Recognition of a helical surface on methylglyoxal synthase

A protein that binds a helical surface has to cover nonpolar side chains while compensating nearby charges and backbone groups for the water they lose. Bacterial methylglyoxal synthase poses this problem at a site where phenylalanine and leucine side chains lie among arginine, lysine and glutamate. Here a 63-residue minibinder is varied against that site, one replacement at a time. All structures and outcomes come from computation, and none has been measured experimentally.

The target sequence is: MDKKKRIALIAHDRRKRDLLEWVSFNLGTLSKHELYATGTTGALLQEKLGLKVHRLKSGPLGGDQQIGAMIAEGKIDVLIFFWDPLEPQAHDVDVKALIRIATVYNIPVAITRSTADFLISSPLMNDVYEKIQIDYEEELERRIRKVVEGEEEET

The starting binder is: GMSRRERLAETADRIEEVFMSFEDYTEEDKEEIREILELLRNGEISLDENDRYLRRWYYRRRR

A model of the two together, with the target as the first chain:
Amino acid sequence: MDKKKRIALIAHDRRKRDLLEWVSFNLGTLSKHELYATGTTGALLQEKLGLKVHRLKSGPLGGDQQIGAMIAEGKIDVLIFFWDPLEPQAHDVDVKALIRIATVYNIPVAITRSTADFLISSPLMNDVYEKIQIDYEEELERRIRKVVEGEEEET
Amino acid sequence: GMSRRERLAETADRIEEVFMSFEDYTEEDKEEIREILELLRNGEISLDENDRYLRRWYYRRRR
Repeated sequence: MDKKKRIALIAHDRRKRDLLEWVSFNLGTLSKHELYATGTTGALLQEKLGLKVHRLKSGPLGGDQQIGAMIAEGKIDVLIFFWDPLEPQAHDVDVKALIRIATVYNIPVAITRSTADFLISSPLMNDVYEKIQIDYEEELERRIRKVVEGEEEET
Repeated sequence: GMSRRERLAETADRIEEVFMSFEDYTEEDKEEIREILELLRNGEISLDENDRYLRRWYYRRRR
């Protein structure tokens, strides 16, 4: 990934205050990068801080799916996701889906403020970083061949 | 457009408004933040230096 990172910023409603505070502490670093946010998160950051951010759809209108697709296409380098652990029923699927796709593509992910603090303070944020990429396409092809040939993997 | 000094001053004003809106910050907290932001507003520190000063301030206090 290049020196200028493409950073996705997401916060559930109850976490938006925490994200706003965190962004305010790190505005100099974040301003050097290309920022993407779901619609309401992006609106908050633009209105309160004047931050240049690419606004995607709101969460209910598919913003999380847009970010997931962008991760899969190699268009997002870092995911900062302040999710709400006290609302598990409404958002568990969205959280799991984003963490899963970010894991498949081995991008840096922060789902806690503490991890975000470590990540944003790293010298790697301002430098070229060649992430390790696991070839999951080859692994999936092997599994498809097993299914077609009648063999199944153990659970 | 706006000069570098004017952009830093506007940025400092926006950051200040955000922190002053937080009810869990004490008046001492807010005054300490204002002191850092005044340096930014006047162009005495860069935005990168402002990040470092605010982070150091945050890590030194416990809530």

The binder faces the target with its first helix, the following loop and its third helix. Each mutant is compared with the parent sequence, meaning the best design up to that point.

Asp51Asn, in the binder's third helix, is predicted to be deleterious. Aspartate hydrogen-bonds to the backbone of target Leu27, Gly28 and Thr29. Asparagine exchanges these bonds for one to the backbone of target Asn26, though it keeps a bond to the Thr29 side chain. Binder Tyr59 also loses its bond to target Asp117. A carboxylate probably suits this run of backbone NH groups better than an amide does.

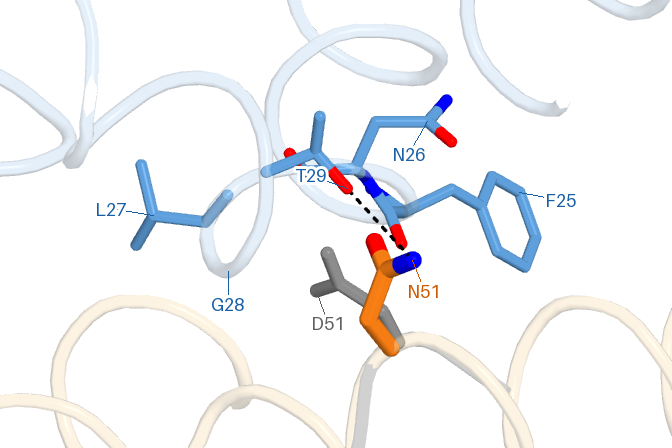
Asp51Asn near target Phe25 to Thr29, with the old side chain gray, the new one orange and target residues blue. In every panel, a dashed line is a polar contact in that particular model; only those that persist from model to model count as bonds in the text.

Tyr58Phe, farther along that helix, is neutral in the prediction. Either ring rests against target Phe25 and Arg113, and phenylalanine also meets target Glu21. The hydroxyl appears dispensable, but the parent sequence keeps tyrosine.

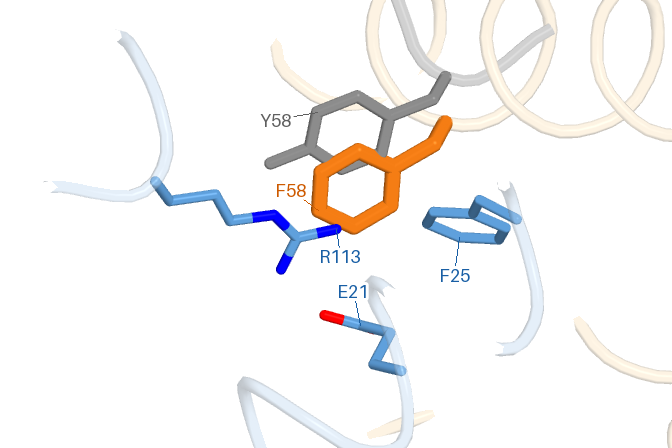
Tyr58Phe with target Glu21, Phe25 and Arg113.

With Ile15Pro, in the first helix, the modelled interface deteriorates sharply. Isoleucine lies against target Leu27, whereas the mutant cannot be placed reliably on the target. Proline lacks a backbone NH and probably disrupts the helix.

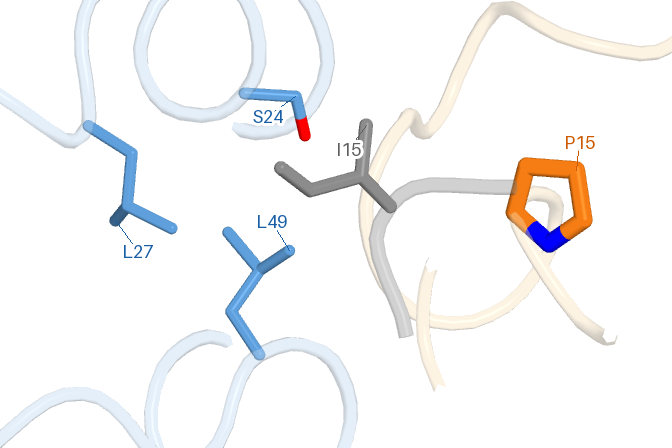
Ile15Pro laid onto the parent's pose, with target Ser24, Leu27 and Leu49.

The loop replacement Phe22Asp comes out far behind in the prediction. Phenylalanine covers target Arg17 and Glu21. Aspartate forms a salt bridge with Arg17 but brings its negative charge close to Glu21, and binder Asp24 loses its own bridge to Arg17. The likely balance is no extra ion pair, less nonpolar contact and added repulsion.

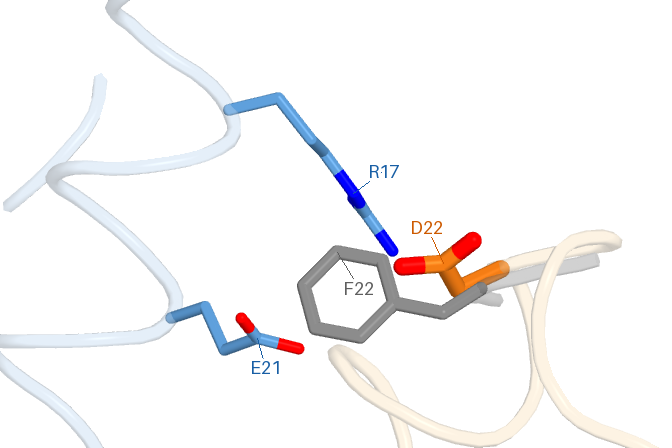
Phe22Asp with target Arg17 and Glu21.

Arg55Lys, in the third helix, is predicted to be beneficial and enters the parent sequence. Both residues hydrogen-bond to target Asn26, but lysine also lies against that residue and target Phe25. Binder Asp51 gains contact with Phe25 while losing its bond to the side chain of target Thr29, and binder Trp57 leaves Phe25. The slimmer lysine may fit this surface more closely.

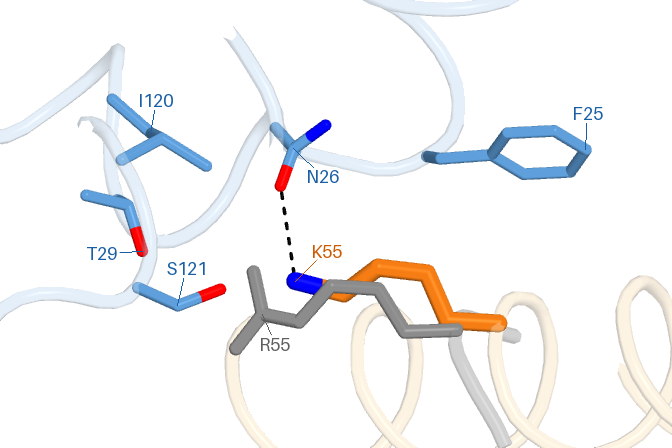
Arg55Lys with target Phe25, Asn26, Thr29, Ile120 and Ser121.

At the neighbouring position, Leu54Trp is markedly inferior by the score. Both side chains touch target Phe25, but in the mutant binder Asp51 and Lys55 no longer do. Lys55 also shifts its hydrogen bond from target Asn26 to Ser121. The bulky indole seems to displace its neighbours.

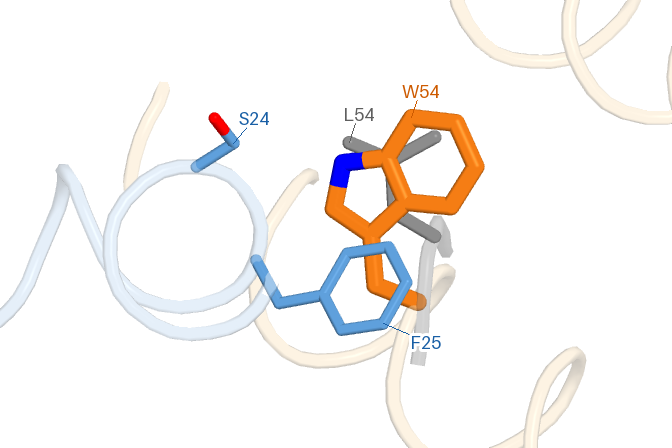
Leu54Trp with target Ser24 and Phe25.

Tyr25Gln, in the binder's loop, is predicted to be strongly deleterious. Tyrosine hydrogen-bonds to target Glu21, while glutamine only grazes target Arg17. Although glutamine can donate hydrogen bonds, it presumably lacks the reach and rigidity needed here.

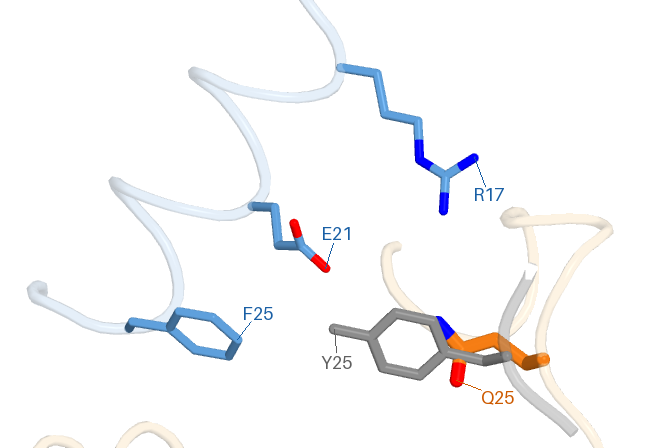
Tyr25Gln with target Arg17, Glu21 and Phe25.

Leu54His falls far behind the parent sequence in the prediction. No dependable arrangement of the complex emerges, so there are no new contacts to examine. A polar imidazole may be a poor substitute for leucine against the ring of target Phe25.

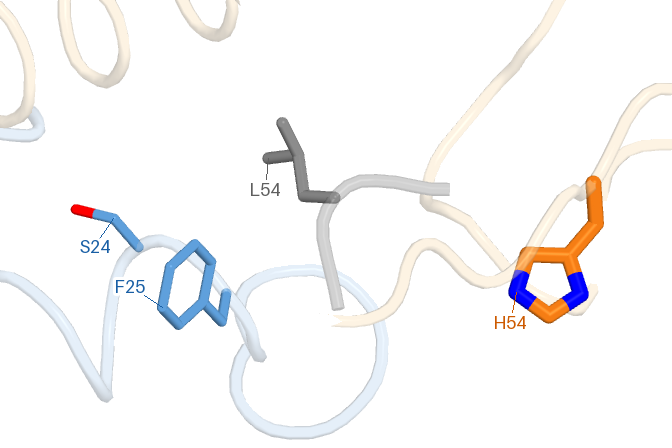
Leu54His laid onto the parent's pose, with target Ser24 and Phe25.

With Phe19Leu, in the first helix, the modelled interface improves, and the replacement is carried forward alongside Lys55. Phenylalanine touches target Ser24 and Phe25, and leucine touches only Phe25. The contacts do not explain the gain, though a smaller aliphatic group may settle more easily beside the target's ring.

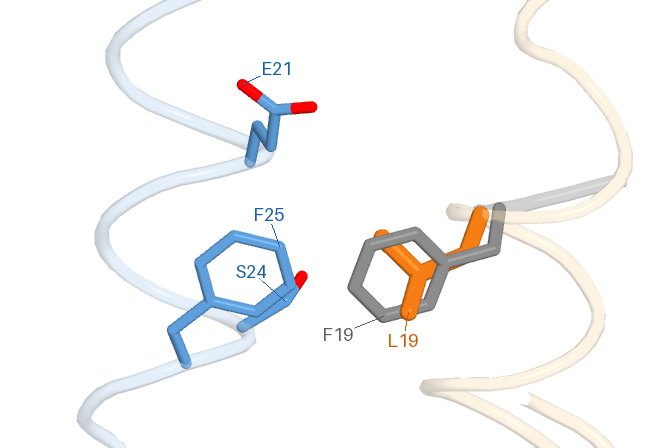
Phe19Leu with target Glu21, Ser24 and Phe25.

Leu54Ser is greatly inferior by the score. Where leucine meets target Phe25 in the parent, the mutant yields no trustworthy model of the complex. Serine is small, polar and less inclined to form a helix, so it probably gives up both nonpolar contact and local support.

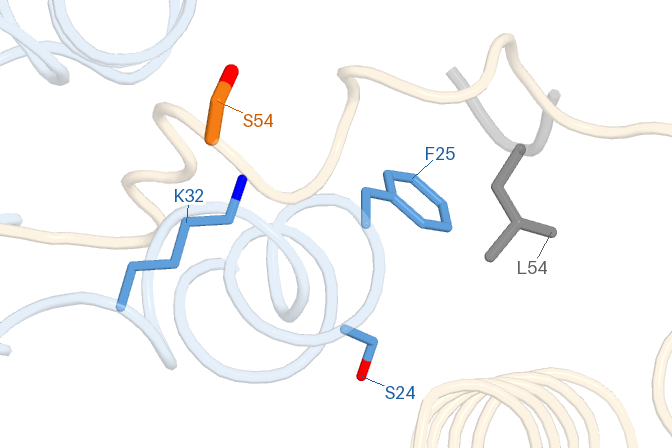
Leu54Ser laid onto the parent's pose, with target Ser24, Phe25 and Lys32.

Leu47Met, early in the third helix, is predicted to be neutral and is not retained. Methionine covers target Leu27 and Gly28 just as leucine does, suggesting that this patch accepts nonpolar groups of similar size but different shape.

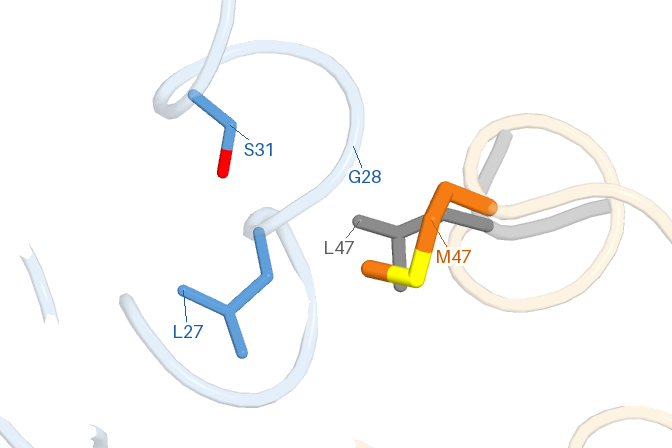
Leu47Met with target Leu27, Gly28 and Ser31.

Phe22Tyr comes out level in the prediction, so phenylalanine stays. The ring still covers target Arg17 and Glu21, and tyrosine adds hydrogen bonds to their backbone. Arg17 gains a bond from binder Ser21 but loses its salt bridge to binder Asp24. These polar changes may cancel.

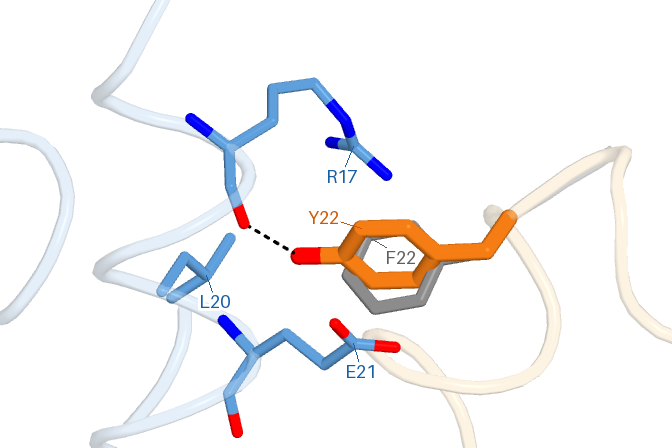
Phe22Tyr with target Arg17, Leu20 and Glu21.

The modelled interface deteriorates with Phe22Ile. Isoleucine keeps contact with target Glu21 but not with target Arg17, and the salt bridge from binder Asp24 disappears. Since the tyrosine mutant loses that bridge without a net penalty, the better explanation may be that an aromatic ring spans both target residues.

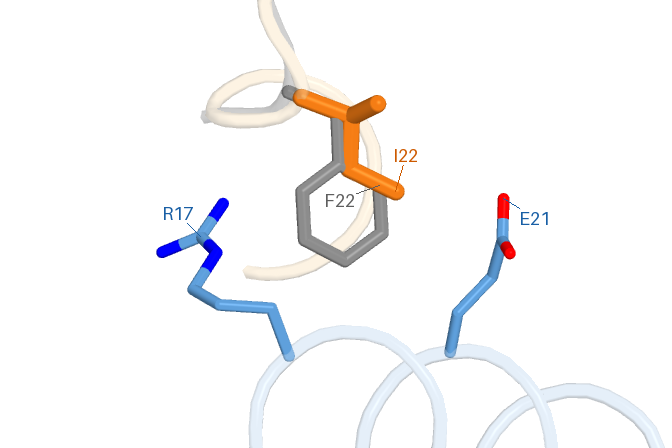
Phe22Ile with target Arg17 and Glu21.

Ile15Val leaves the modelled interface about as good as before and is not adopted. In place of isoleucine's contact with target Leu27, valine only brushes target Ser24, Leu27 and Leu49, while binder Tyr58 gains a hydrogen bond to target Glu21. Close packing at this position appears not to be essential.

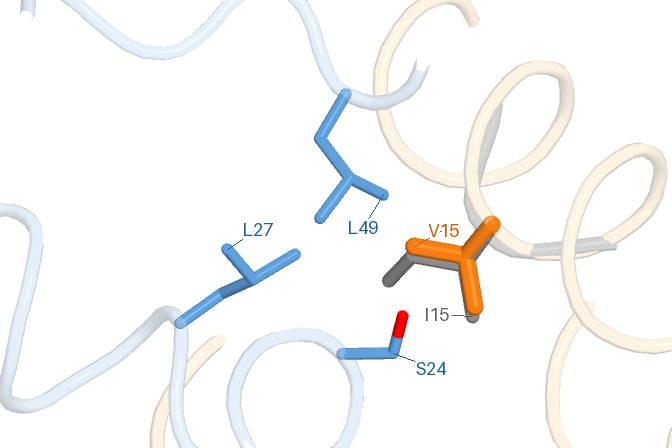
Ile15Val with target Ser24, Leu27 and Leu49.

Ile15Leu is equivalent by the score, and isoleucine remains. Leucine retains the contact with target Leu27 and adds target Ser24, while binder Phe22 reaches target Leu20. The position seems tolerant of differently branched aliphatic side chains.

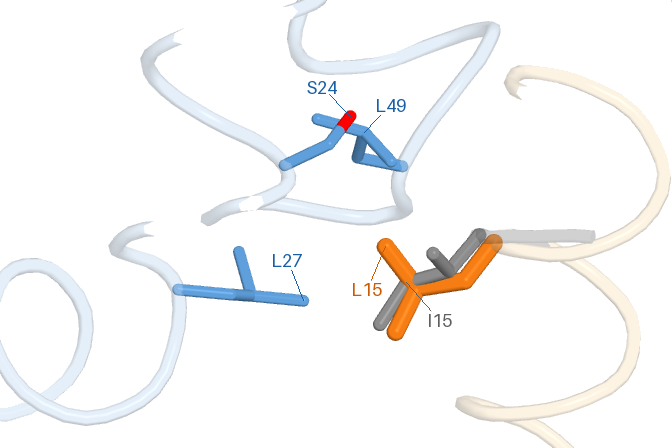
Ile15Leu with target Ser24, Leu27 and Leu49.

Asp51Ser comes out behind in the prediction. Serine hydrogen-bonds to the backbone of target Phe25, Leu27 and Gly28, but it lacks aspartate's bond to the backbone of target Thr29 and its packing against Phe25 and Asn26. As with asparagine, an uncharged polar group appears to be an incomplete substitute for the carboxylate.

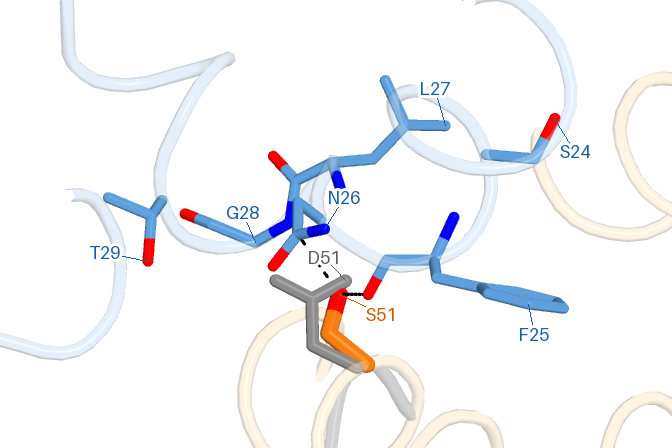
Asp51Ser with target Ser24 to Thr29.

The best design overall carries Arg55Lys and Phe19Leu. It is far superior to the starting binder by the score, and its interface is predicted with confidence.

Its sequence is: GMSRRERLAETADRIEEVLMSFEDYTEEDKEEIREILELLRNGEISLDENDRYLKRWYYRRRR

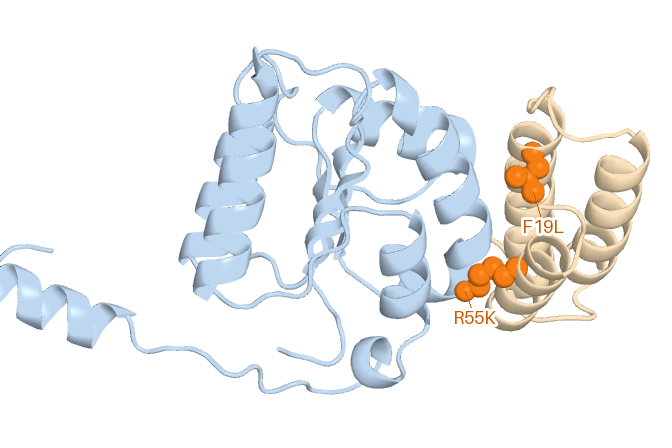
The final complex, with the target pale blue, the binder pale orange and the side chains of binder Leu19 and Lys55 as orange spheres.

The predictions favor a binder that surrounds target Phe25 with well-fitted side chains: leucine at binder positions 19 and 54, lysine over arginine at 55, and tyrosine or phenylalanine at 58. They favor aspartate at 51, facing the backbone of target Leu27 to Thr29. In the binder's loop, they favor an aromatic ring at 22 across target Arg17 and Glu21, and tyrosine at 25 to hydrogen-bond to Glu21. Near target Leu27 there is more freedom, with isoleucine, valine or leucine accepted at binder position 15 and leucine or methionine at 47.

By the same predictions, the binder should avoid proline at 15, aspartate or isoleucine at 22, glutamine at 25, asparagine or serine at 51, and a much bulkier or polar residue at 54.